Editing an antibody against a Megasphaera helix-turn-helix protein

The target is a DNA-binding helix-turn-helix protein from Megasphaera: MPKVNLEFIKKRRKELHITQAEMATALGLSSSSGYNHYENGNRRFTANIMPMMAKILKCSIENLYT

The starting antibody Fv, with VH and VL each numbered sequentially: VH: EVQLVESGGGLVQPGGSLRLSCAASGFIEDYLFLSWVRQAPGKGLEWVATITVEVGITYYLDSVKGRFTISRDSSKNTLYLQMNSLRAEDTAVYYCAPLGSGPSSYWGQGTLVTVSS VL: DIQMTQSPSSLSASVGDRVTITCKASQNINKNLAWYQQKPGKAPKTLIYLASKLQTGVPSRFSGSGSGTDFTLTISSLQPEDFATYFCLQLEEIPFTFGQGTKVEIK

All structures, and all judgments of whether binding rises, falls or holds, are computed rather than measured.

What happens to affinity with isoleucine in place of VH Val55 and glycine in place of VL Glu93? Predicted affinity rises. In CDR-H2, the longer isoleucine keeps valine's contact with target Met52 and also reaches Ile56, while VL position 93 only grazes the target before and after. Fuller hydrophobic packing is a plausible cause, though the edits are not separated. Both enter the working design.

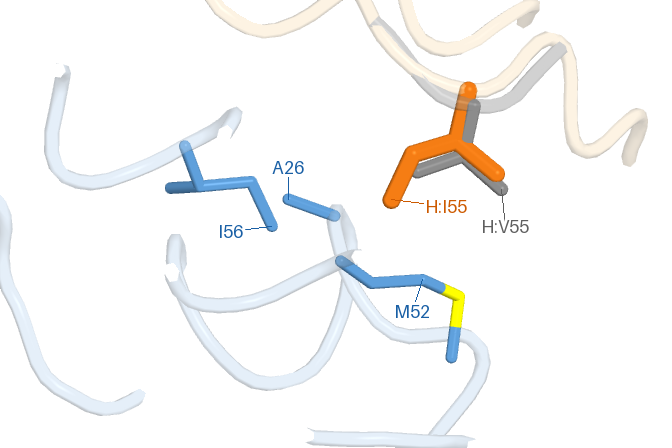
Isoleucine in place of VH Val55 near target Ala26, Met52 and Ile56, with the old side chain gray, the new one orange and target residues blue. Each close-up shows one of several predicted models, with close polar atoms joined by dashes; a bond that most other predictions lack is treated as absent in the text.

Compared with the working design, does glycine in place of VH Leu32 improve binding? No, predicted binding declines sharply. This CDR-H1 leucine rests against target Ile18 and Glu22. Glycine has no side chain and makes no lasting contact, which suggests that the leucine's packing matters greatly.

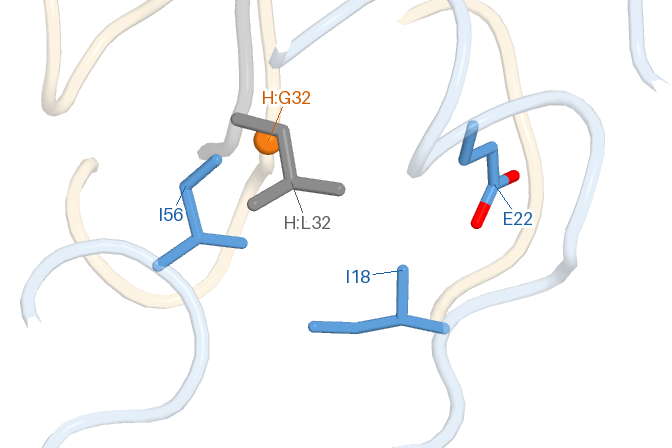
Glycine in place of VH Leu32, with target Ile18, Glu22 and Ile56.

Does glycine in place of VH Phe33 strengthen, weaken or preserve binding? It weakens it, by the computed estimate. The ring lies against Glu22 and Thr25 on a target helix, and glycine gives up both contacts. VH Leu32 and Leu99 pick up contacts with target Ala26 and Thr25 respectively, but apparently cannot make up for the ring.

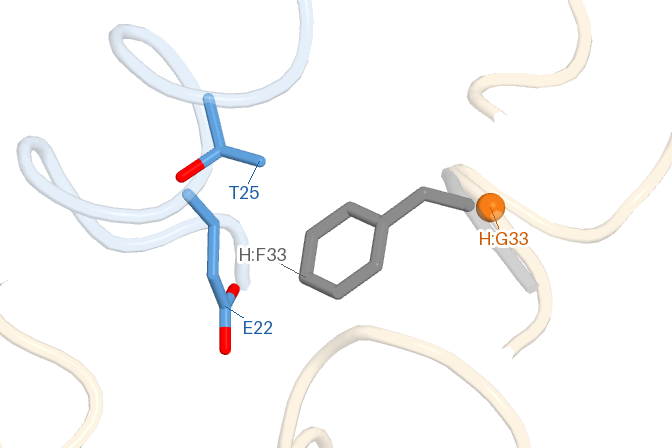
Glycine in place of VH Phe33, with target Glu22 and Thr25.

Does the variant with isoleucine in place of VH Gly100 enhance binding? No, predicted binding is essentially unaltered. Either residue at this CDR-H3 position only brushes target Glu22, so the added bulk seems to find nothing useful to press against. Glycine stays.

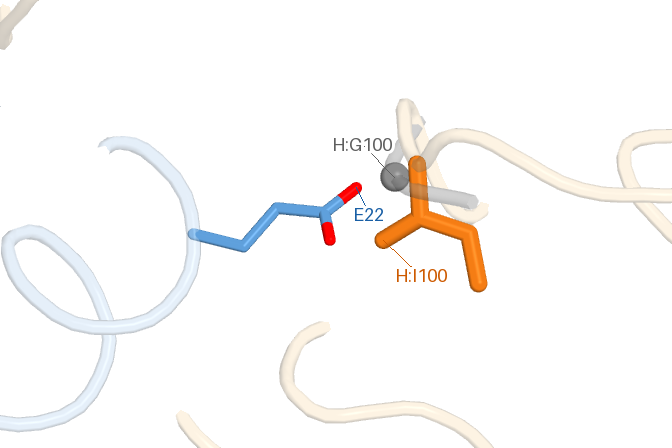
Isoleucine in place of VH Gly100, with target Glu22.

Should the variant with isoleucine in place of VH Ser101 bind worse than the working design? Yes, it is expected to bind worse. Serine hydrogen-bonds to target Glu22 through both backbone and side chain. Isoleucine keeps the backbone bond and packs against target His17 and Glu22, but offers the carboxylate no hydroxyl. The salt bridge from VH Glu54 to target Lys58 also disappears, although VH Glu29 gains a backbone bond to that lysine. The lost polar contacts probably outweigh the gains.

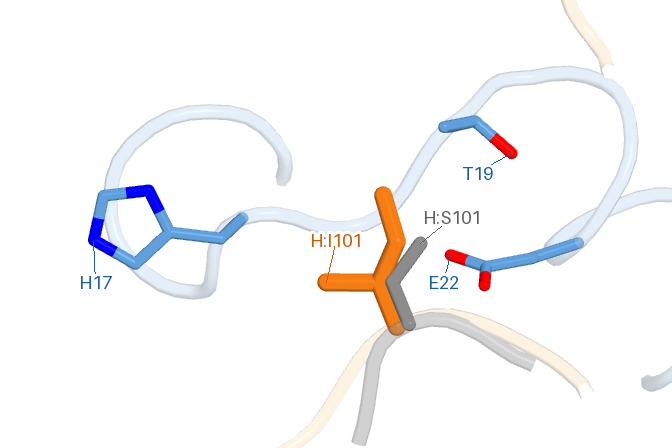
Isoleucine in place of VH Ser101, with target His17, Thr19 and Glu22.

What happens to affinity with proline in place of VH Phe33 and leucine in place of VL Glu92? Predicted affinity falls steeply. The edits remove the ring that meets target Glu22 and Thr25 and the CDR-L3 carboxylate that hydrogen-bonds to target Ser32. Proline may also distort CDR-H1. The variant cannot be placed reliably on the target, so its contacts are unknown and neither edit can be singled out.

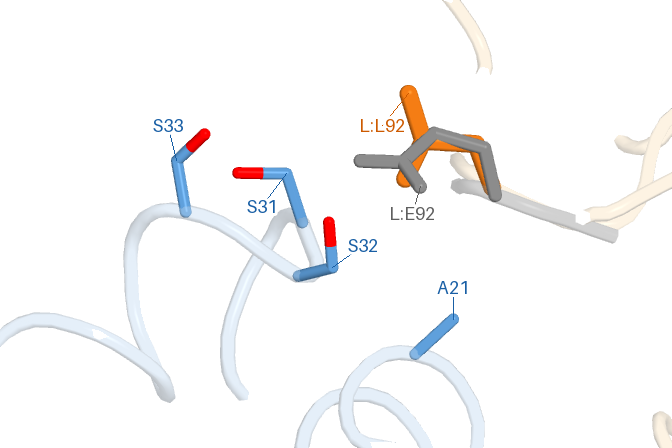
Leucine in place of VL Glu92, laid onto the earlier design's pose, with target Ala21, Ser31, Ser32 and Ser33.

Does leucine in place of VL Phe96 improve on the working design? No, modelled binding declines. This CDR-L3 phenylalanine only skims target Thr25, and leucine has no persistent contact. So small a change hardly explains the result; perhaps an aromatic ring here supports the neighboring loops.

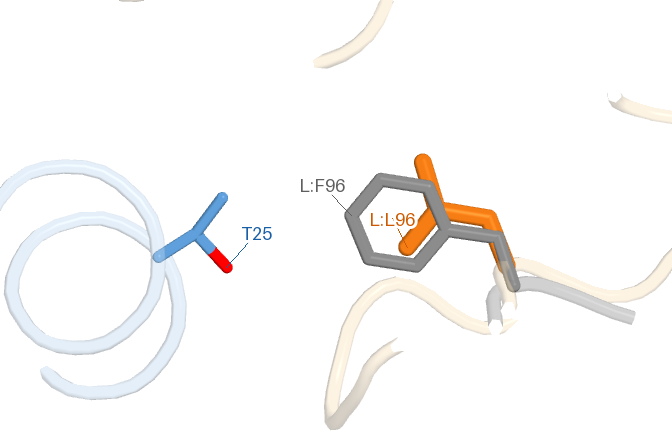
Leucine in place of VL Phe96, with target Thr25.

Do phenylalanine in place of VH Tyr59 and histidine in place of VL Asn30 strengthen, weaken or preserve binding? They weaken it greatly, by this prediction. The CDR-H2 tyrosine packs against target Thr25 and hydrogen-bonds to the backbone of Thr25 and Gly28. Without the hydroxyl, phenylalanine merely rests on Gly28, and nearby VH Ile57 loses target Leu27. In CDR-L1, histidine gives up asparagine's hydrogen bond to target Ser32. Losing these polar anchors is a likely cause, with each edit's share unknown.

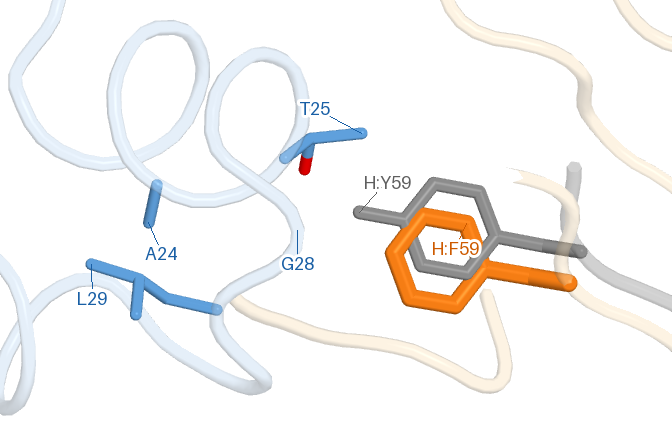
Phenylalanine in place of VH Tyr59, with target Ala24, Thr25, Gly28 and Leu29.

Does the variant with tyrosine in place of VH Glu54 and glutamine in place of VL Asn32 enhance binding? No, it reduces predicted binding. Glutamate packs against target Lys55 and forms a salt bridge with Lys58, whereas the uncharged tyrosine only glances off this region. Glutamine keeps asparagine's contact with target Ala21 and adds a hydrogen bond to Thr19. The missing charge pair is therefore the likelier cause, though it is not tested alone.

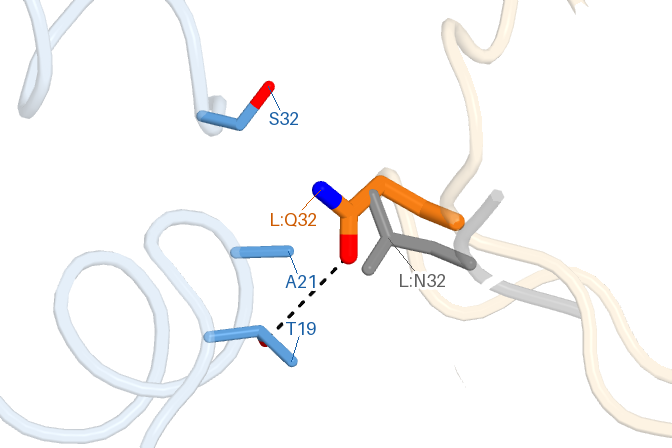
Glutamine in place of VL Asn32, with target Thr19, Ala21 and Ser32.

Should valine in place of VH Tyr59, together with threonine in place of VH Ser101, bind worse than the working design? Yes, far worse in the model. Threonine retains a hydroxyl and both kinds of hydrogen bond to target Glu22. The short valine loses all of tyrosine's hold on target Thr25 and Gly28. That points toward position 59, without clearing threonine.

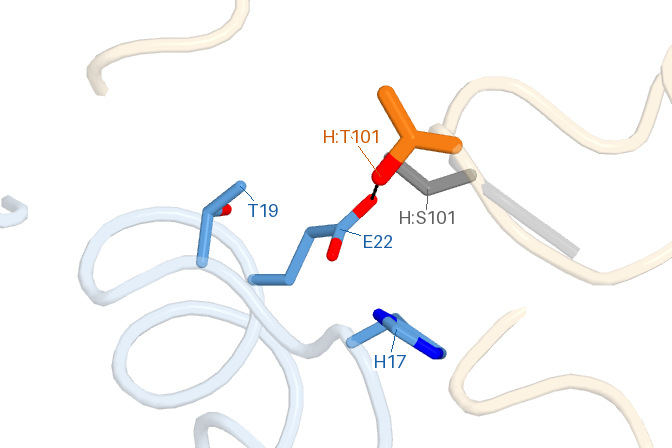
Threonine in place of VH Ser101, with target His17, Thr19 and Glu22.

What happens to affinity with valine in place of VH Phe33 and glutamate in place of VH Tyr59? Computed affinity drops a long way. Valine keeps target Thr25 and gains Ala26, but lets go of Glu22. Glutamate just grazes target Gly28 and, when charged, cannot donate hydrogen bonds to backbone carbonyls. VH Leu32 and Thr52 gain contacts, but the salt bridge to target Lys58 and the bond from VL Asn30 to target Ser32 vanish. Removing both rings probably costs more than the rearrangement recovers.

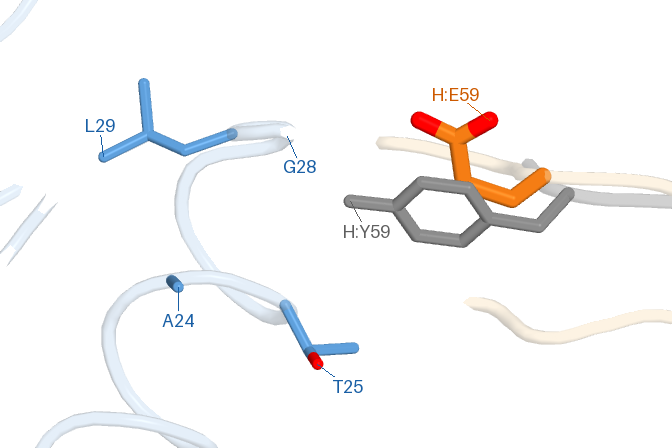
Glutamate in place of VH Tyr59, with target Ala24, Thr25, Gly28 and Leu29.

Do arginine in place of VH Gly102 and tryptophan in place of VL Phe96 improve on the working design? Yes, predicted binding improves. Arginine lightly touches target Leu16, His17 and Ile18, where glycine had no stable contact, and tryptophan skims target Thr25 as phenylalanine did. Elsewhere, VH Phe33 gains target Ala26, VH Glu29 bonds to Lys58, and VL Asn32 trades packing on Ala21 for a bond to Thr19. Hydrogen bonds from VH Tyr59 to Gly28 and VL Asn30 to Ser32 are lost. The benefit may be indirect, and neither edit can claim it alone. Both are carried forward.

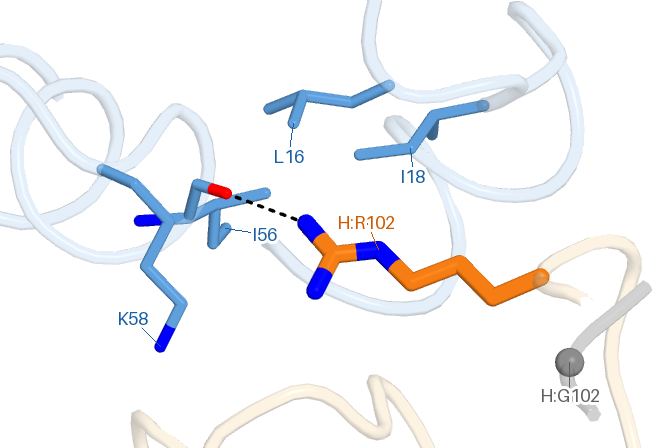
Arginine in place of VH Gly102, with target Leu16, Ile18, Ile56 and Lys58.

Do tryptophan in place of VH Leu32 and threonine in place of VH Ser101 strengthen, weaken or preserve binding? They weaken it severely, by the computed estimate. Tryptophan keeps target Ile18 and reaches Leu16 and Lys58, but leaves Glu22. Threonine again preserves the bonds to Glu22. The recently gained bonds to target Lys58 and Thr19 give way, while those to Gly28 and Ser32 return. The contacts do not clearly explain so large a loss; the bulky indole may fit poorly, but threonine could contribute.

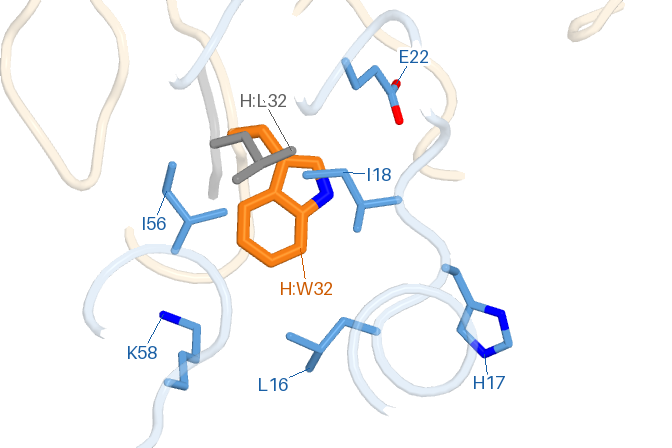
Tryptophan in place of VH Leu32, with target Leu16, His17, Ile18, Glu22, Ile56 and Lys58.

Does the variant with valine in place of VH Thr52 enhance binding? Yes, it enhances predicted binding. This CDR-H2 threonine only brushes target Thr25 and Ala26. Valine, similar in shape but with a methyl for the hydroxyl, packs against Ala26. VH Leu32 also gains target Ala26 and Ile56, while VH Glu54 loses its packing on Lys55. A nonpolar side chain seems to suit this hydrophobic patch better, and valine joins the working design.

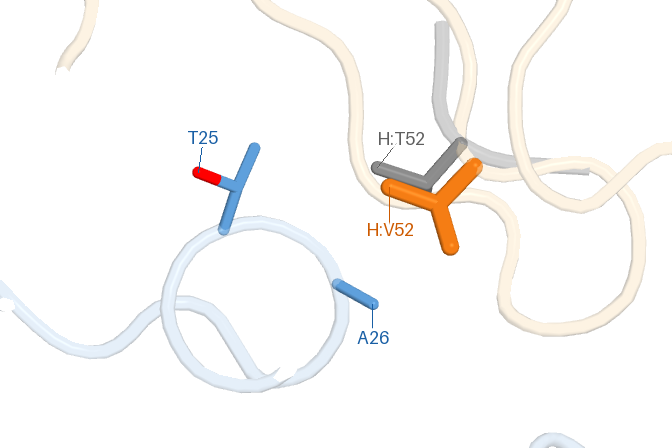
Valine in place of VH Thr52, with target Thr25 and Ala26.

Should the variant with glutamine in place of VL Asn30 bind worse than the working design? No, it is predicted to bind about the same. Asparagine now only grazes target Ser32, and the longer glutamine restores a hydrogen bond to it. That bond appears to be worth little, perhaps because water can satisfy the same groups. Asparagine stays.

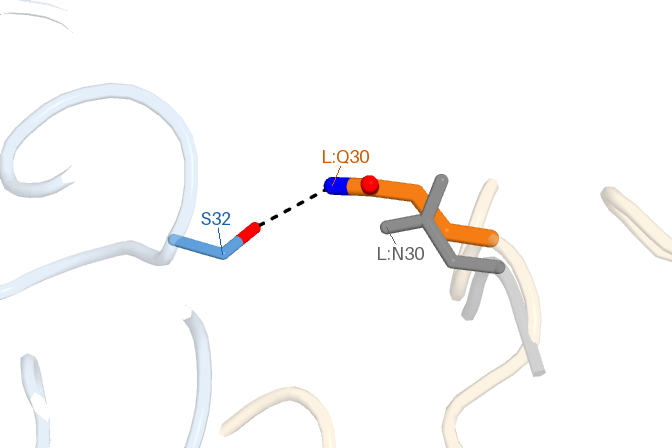
Glutamine in place of VL Asn30, with target Ser32.

The best design overall carries VH Val52, Ile55 and Arg102 with VL Gly93 and Trp96. Its interface is modelled with confidence, and it is predicted to bind far better than the start: VH: EVQLVESGGGLVQPGGSLRLSCAASGFIEDYLFLSWVRQAPGKGLEWVATIVVEIGITYYLDSVKGRFTISRDSSKNTLYLQMNSLRAEDTAVYYCAPLGSRPSSYWGQGTLVTVSS VL: DIQMTQSPSSLSASVGDRVTITCKASQNINKNLAWYQQKPGKAPKTLIYLASKLQTGVPSRFSGSGSGTDFTLTISSLQPEDFATYFCLQLEGIPWTFGQGTKVEIK

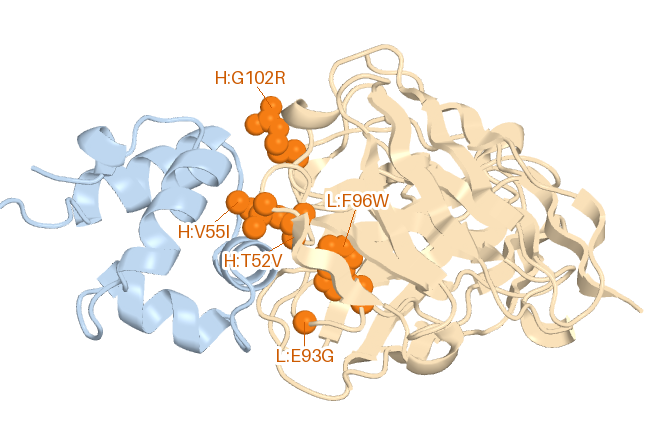
The whole final complex, with the target pale blue, the binder pale orange and side chains that differ from the start as orange spheres.

For this target, the predictions favor close nonpolar packing around Ile18, Ala26, Met52 and Ile56, supplied by leucine at VH 32, valine at VH 52 and isoleucine at VH 55. They favor phenylalanine at VH 33 against the target's Glu22 to Ala26 helix, and tyrosine at VH 59, whose hydroxyl reaches the Thr25 backbone. Target Glu22 is best met by the small hydroxyl side chain of serine at VH 101, and Lys58 by glutamate at VH 54. VL 96 seems to want an aromatic ring, with tryptophan there and arginine at VH 102 supported only as a pair.

The predictions argue against stripping the side chain from VH 32 or 33, or putting a purely hydrophobic one at VH 101. Less certainly, since these edits came in pairs, they discourage replacing VH Tyr59 or Glu54, or enlarging VH Leu32 to tryptophan. Extra bulk at VH 100 and an extra hydrogen bond from VL 30 bring no predicted gain.